# Substitutions in a minibinder against a Halalkalibacter kinase

The binder covered a largely helical surface near the C-terminal end of the target sequence, where a tryptophan and several other hydrophobic side chains lay among lysines and neutral polar residues. The target was a serine/threonine protein kinase from an unclassified Halalkalibacter, possibly just one domain of it.

Target sequence: MEKWEHTVKSLSEVAVHSNVNNQLVSVKGIPNNYDCIGIGTDAAVFRSKVVPTYAFKVFSDDKLLKLEAERTVYERLGKSPFFPMYHGSGANFLVLSFIKGVTFYECLANGIEIPKLAINDIEKARMYALDCGLNPRDIHLKNMILTEGRAKLIDVSEYLHPGSDHRWELIKKGYHKYYEVIAGKKIPHSILEMAKRTYNQSDPAHFNTDKLIKTLSKWLQMGA

Starting 64-residue minibinder: MGYLEYFRRLIKEKGMSPKEAAKELVKYVDEKTKDPLIKRIARYFLKLFKNNPKGAKEFLNFLK

Structure prediction before any mutation:
């Protein structure tokens, strides 16, 4: 019996409820031996004070197909340096290794440096997932974790879906072109939201990463 | 000139309020380009200064 199996009985008391319009889930009834460490649209993530090396991702009852997809992806990924280790699951939760770190979104908002090695780690993580027969996609600032100067990917349920997007290409090119200018600065949430909106409003059939970067650079250009 | 630098100068050099400067920025952008993405970004900032004082303050601090 794994150490985490002794602590999951109290997780049955937490209520995770989805909300309309892809809003964040509502969480009630967190047991005293758990802290909520993340809230998404499908699930909330808890860390046990008793077995703090584990994270427990608890899904709302209407999102169990997302749980199944994510479990399938983690089972294919196996043990890797680029993703959380999968330890098991219950009826409405996944048990993953806890990743001590901050999202790349939080790094930008708080002025925490993202080293180039962390960017290279995401490239390696994508290659690893491809080698596992998966389709690494939907990689954005909130699902890349900086941990001790290295990076890991989380929230992997999209890796079972076909098709490509331009999210990682845009982030990588943006980092290469602009990161030295913005390193150490706290990027306002309004700029991060503006960049996200600009990507989401682009036509996927005619998307051009270089054009989008050029558009954003006209806003940042100084002295011209 | 970059559009954020133009906006900053309207406030710092011409003494406009941020809301007035955002309206002027929309006019400037509409004169300089037909690119719909750039026009939408200008209007996003106008809405920011109308509707989100906390976000507006954070953004103005970044421009200093």

Structures and outcomes were computed rather than measured, with each change in binding read from how a structure prediction model scored that variant's interface. Each mutant carried one substitution and was compared with the incumbent, the best design up to that point.

## I38L

I38L, in binder helix 3, left predicted binding essentially unchanged. Isoleucine had rested against target Thr215 and Trp219, and leucine kept both contacts while also reaching Lys218. The extra contact brought no clear benefit, so the starting design remained the incumbent.

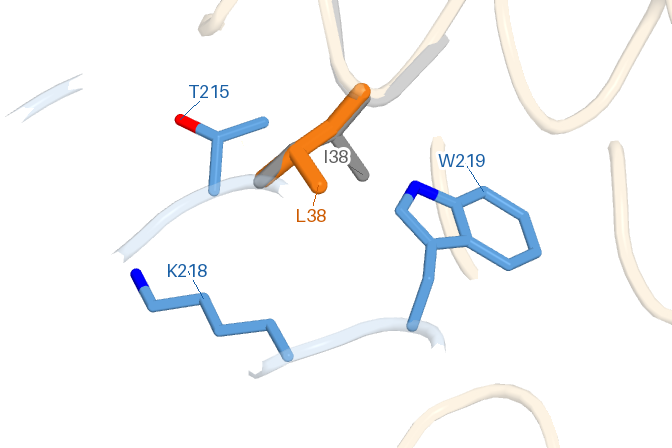
I38L beside target Thr215, Lys218 and Trp219, with the old side chain in gray, the new one in orange and target residues in blue. These views use one predicted model apiece and draw its polar contacts as dashes; the description keeps to bonds found in a majority of the models.

## F45M

Predicted affinity was lower with F45M in helix 3. Both side chains touched target Trp219, but flexible methionine probably matched the indole less well than a flat ring did. Elsewhere, binder Glu58 lost a hydrogen bond to target His189, while binder Asp35 gained one to Thr215 and binder Phe62 reached Ile187.

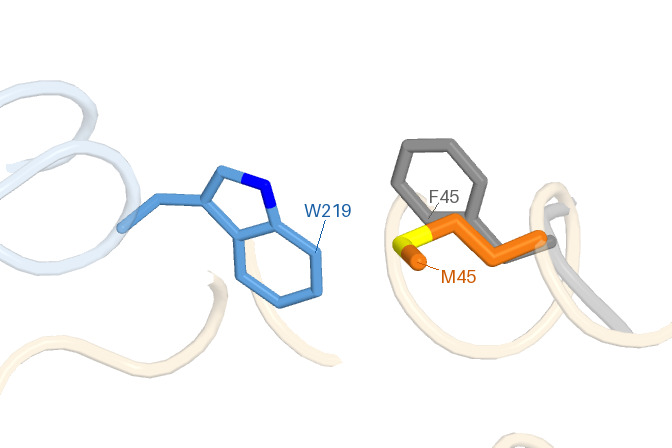
F45M next to target Trp219.

## L4D

L4D, in helix 1, was predicted to be severely damaging. Leucine had lain against target Trp219, with a hydrogen bond joining their backbones. The mutant could not be placed reliably, plausibly because burying a carboxylate beside the indole was costly.

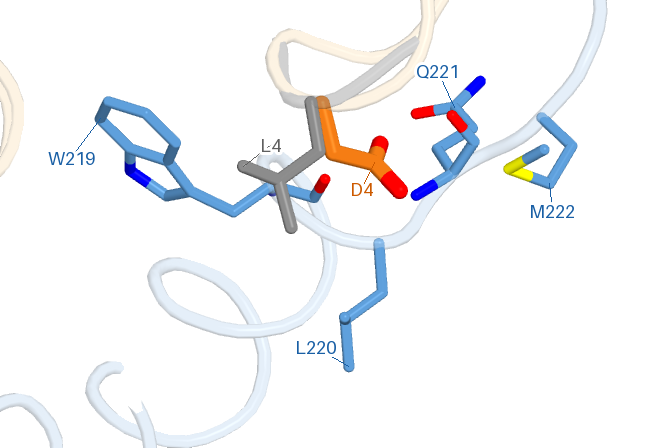
L4D overlaid on the earlier pose, with target Trp219, Leu220, Gln221 and Met222.

## Y3H

Y3H, also in helix 1, reduced predicted binding. Tyrosine had contacted target Lys218 and Trp219 and made a backbone hydrogen bond with the lysine. Histidine kept only the tryptophan contact, and neighbouring binder Leu4 lost its own packing there. Although binder Leu37 gained contact with target Thr215, the smaller ring seemed to loosen the start of helix 1.

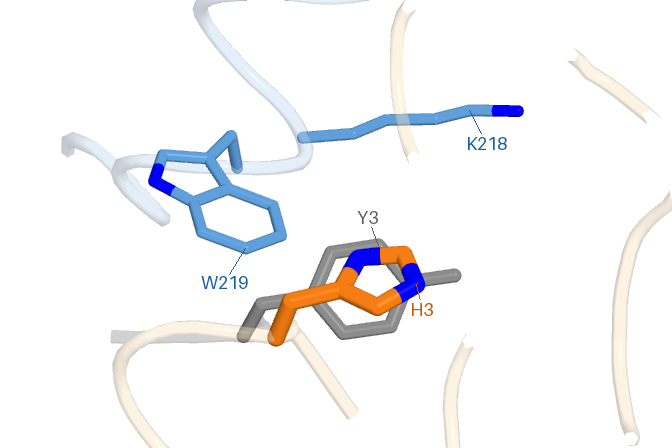
Y3H with target Lys218 and Trp219.

## A42V

The predicted effect of A42V in helix 3 was strongly negative. Alanine had sat directly against target Trp219, and valine yielded no dependable complex. Its two extra methyl groups probably did not fit, and β-branching is also less favorable in a helix.

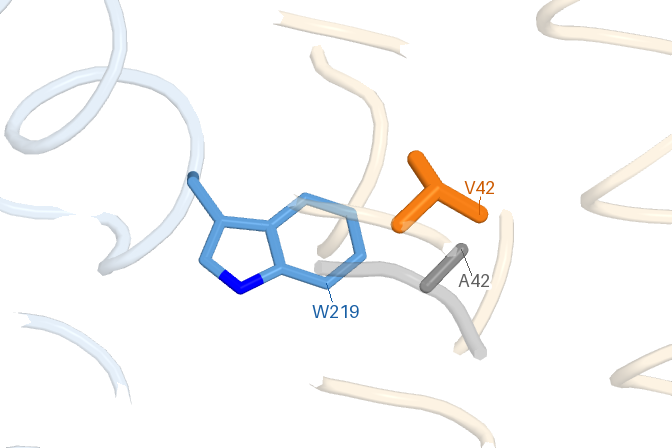
A42V beside target Trp219.

## E58R

E58R, a charge reversal in helix 4, was far inferior by the score. Glutamate had touched target Pro188 and His189 and hydrogen-bonded to both the backbone and side chain of the histidine. Arginine's side chain cannot serve as the same kind of acceptor, which may explain why no convincing binding mode emerged.

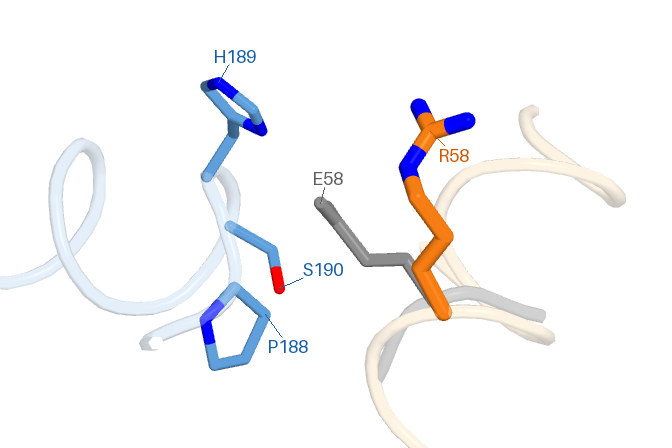
E58R superimposed on the earlier pose, near target Pro188, His189 and Ser190.

## M1H

M1H, at the binder's N-terminus, was predicted to be tolerated, with no clear change in binding. Methionine and histidine each only grazed target Gln221, suggesting that this loop position contributed little. The substitution was not kept.

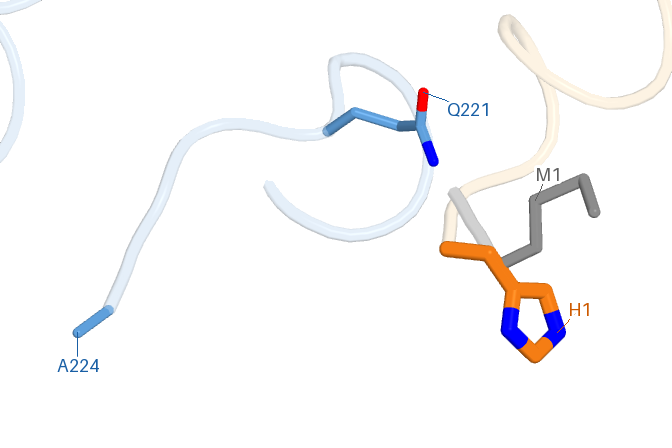
M1H with target Gln221 and Ala224.

## F62H

Predicted binding was sharply reduced by F62H in helix 4. Phenylalanine had covered target Pro188 and Ile191, whereas the mutant's placement was uncertain. A smaller, polar imidazole was probably a poor partner for that nonpolar patch.

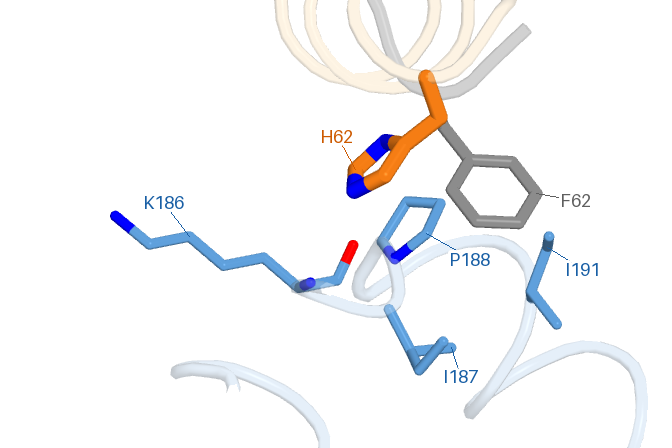
F62H laid onto the earlier pose, with target Lys186, Ile187, Pro188 and Ile191.

## L37Q

L37Q, in helix 3, improved predicted binding and became the incumbent. Leucine had only brushed target Thr198, Ser202 and Thr215. Glutamine settled against both threonines and hydrogen-bonded to Ser202 and Thr215, so an amide apparently suited this hydroxyl-rich patch better. Nearby, binder Asp35 gained a salt bridge to target Lys211, while binder Ile38 lost contact with Thr215.

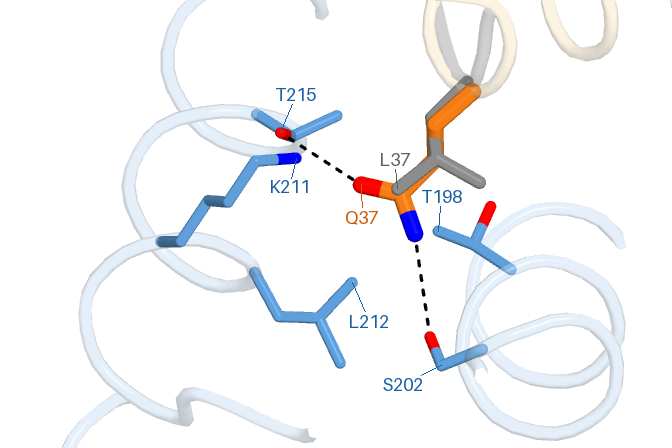
L37Q among target Thr198, Ser202, Lys211, Leu212 and Thr215.

## R8L

With R8L in helix 1, predicted affinity was far lower than for the new incumbent. Arginine had made no consistent contact with the target, yet the mutant could not be positioned with confidence. The contacts did not explain this result.

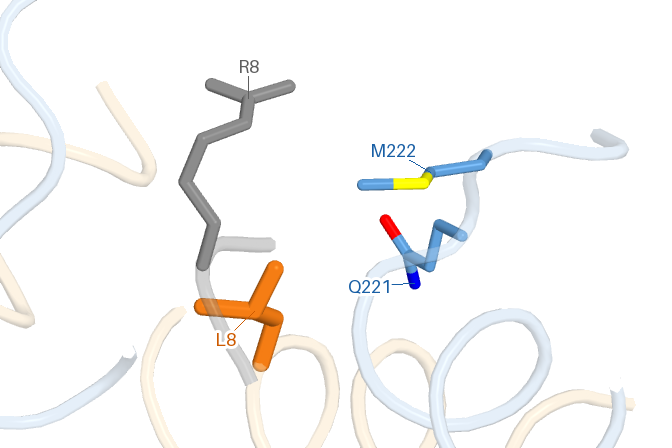
R8L shown with target Gln221 and Met222.

## Y3F

Y3F, which removed a hydroxyl from helix 1, was inferior by the score. Phenylalanine preserved the packing against target Lys218 and Trp219 and the backbone hydrogen bond. The salt bridge from binder Asp35 to target Lys211 disappeared, which may have mattered, though the local contacts gave no reason for its loss.

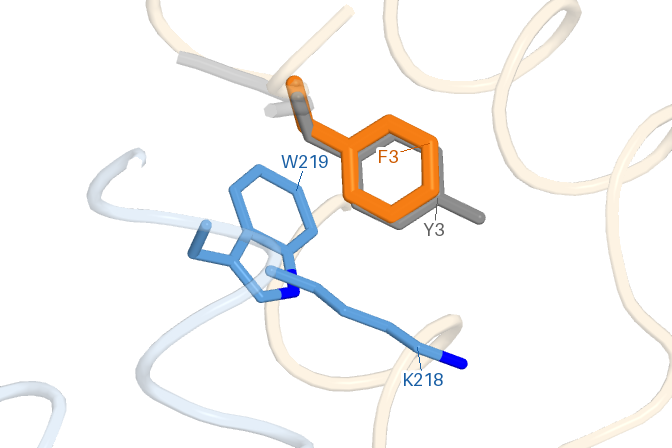
Y3F beside target Lys218 and Trp219.

## L63F

L63F, near the end of helix 4, had a large negative predicted effect. Leucine had lacked any persistent target contact, and phenylalanine gave no trustworthy arrangement of the two proteins. Crowding by the larger ring was possible, but the contacts did not establish it.

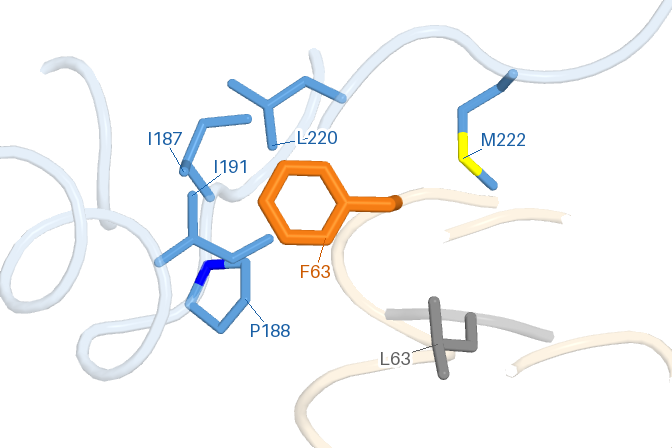
L63F overlaid on the earlier pose, with target Ile187, Pro188, Ile191, Leu220 and Met222.

## L63R

Predicted binding was greatly reduced with L63R. Neither leucine nor arginine engaged the target consistently, but the binder adopted a different pose. Together with L63F, this hinted that leucine's size and shape helped support the original arrangement indirectly.

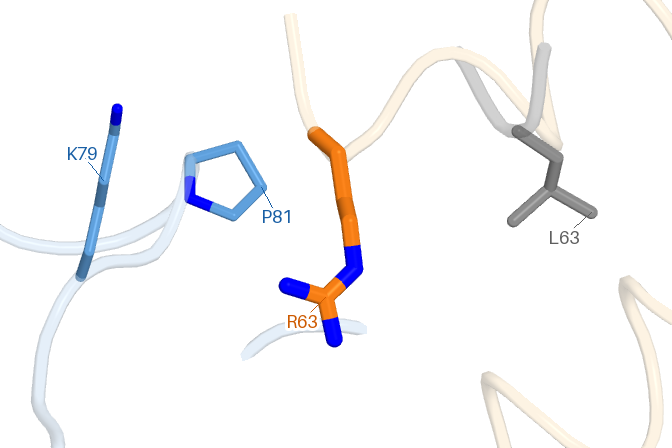
L63R with the old binder laid onto the new pose, near target Lys79 and Pro81.

## I38D

I38D, in helix 3, was predicted to be advantageous and joined L37Q in the incumbent. Isoleucine had by then touched only target Trp219. Aspartate hydrogen-bonded to that tryptophan and formed a salt bridge with Lys218, while binder Arg40 gained contact with target Gln201. Leucine had earlier reached the same lysine without benefit, suggesting that this site rewarded polar pairing more than extra hydrophobic contact.

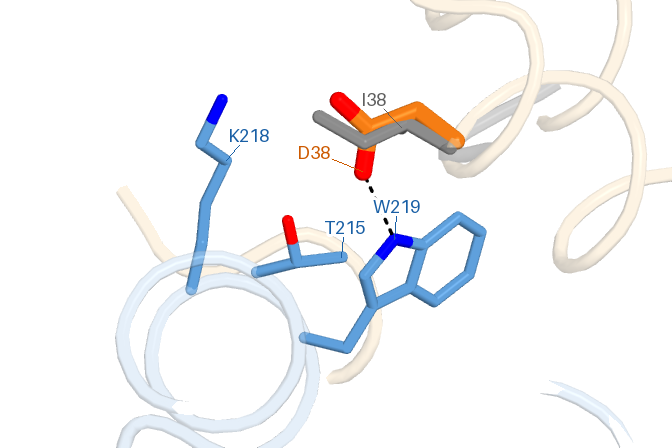
I38D with target Thr215, Lys218 and Trp219.

## I41A

Predicted affinity was much lower after I41A in helix 3. Isoleucine had spanned target Met194 and Trp219, and the alanine mutant had no well-defined binding mode. Trimming the side chain to a methyl probably left a gap in the hydrophobic centre of the interface.

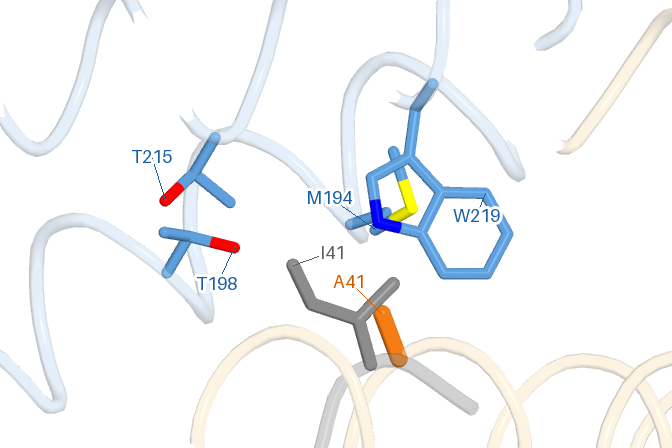
I41A near target Met194, Thr198, Thr215 and Trp219.

## F59L

F59L, in helix 4, was superior by the score and was retained. Leucine kept phenylalanine's contact with target Ile191. Binder Leu63 now reached target Met222, although binder Gln37 lost its hydrogen bond to Thr215. The smaller side chain may have let the end of helix 4 fit more closely.

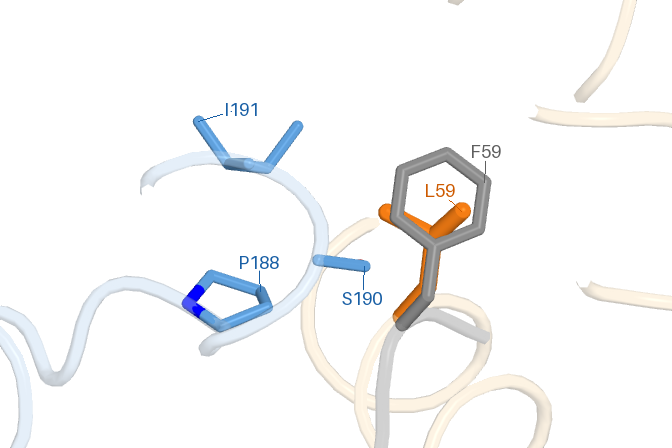
F59L beside target Pro188, Ser190 and Ile191.

## The resulting design and what this surface wants

The best design combined L37Q, I38D and F59L. Its predicted binding was greatly improved over the start, and its interface was modelled with confidence.

Final sequence: MGYLEYFRRLIKEKGMSPKEAAKELVKYVDEKTKDPQDKRIARYFLKLFKNNPKGAKELLNFLK

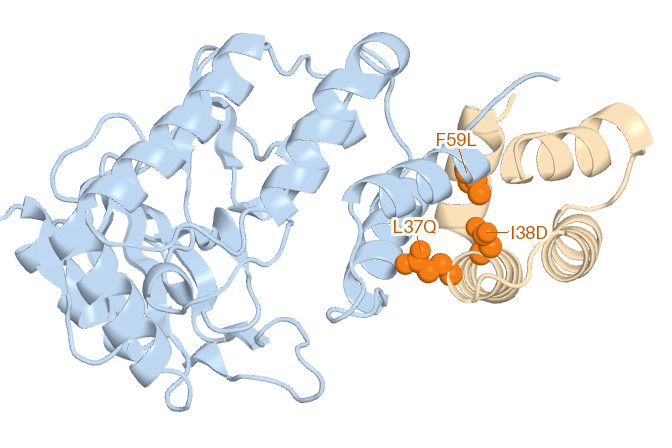
The whole final complex, with the target in pale blue, the binder in pale orange and the side chains changed by L37Q, I38D and F59L as orange spheres.

The predictions favored a close hydrophobic enclosure of target Trp219, built from binder Tyr3, Leu4, Leu25, Val29, Ile41, Ala42 and Phe45. Among the residues compared, they preferred tyrosine at 3, sizeable aliphatic side chains at 4 and 41, a small one at 42 and an aromatic ring at 45. Binder Tyr44 and Leu48 extended the interface toward target Ser190 but, like Leu25 and Val29, were never varied.

Along target Ile187 to Ile191, the predictions favored a hydrogen-bonding glutamate at binder position 58, leucine at 59 and a nonpolar ring at 62. At the polar rim they favored complementary partners: binder Gln37 ended up hydrogen-bonded to target Ser202, Lys211 and the Thr198 backbone, while binder Asp35 and Asp38 paired with Lys211 and Lys218, respectively.

The changes to avoid, by these predictions, were putting charge into the hydrophobic centre, overfilling or hollowing it, reversing the charge at 58 and making the ring at 62 polar. Location was decisive, since aspartate was favored at 38 and strongly disfavored at 4, though both positions bordered target Trp219. Binder Arg8 and Leu63 were also better left alone, even though neither had a lasting target contact when it was substituted.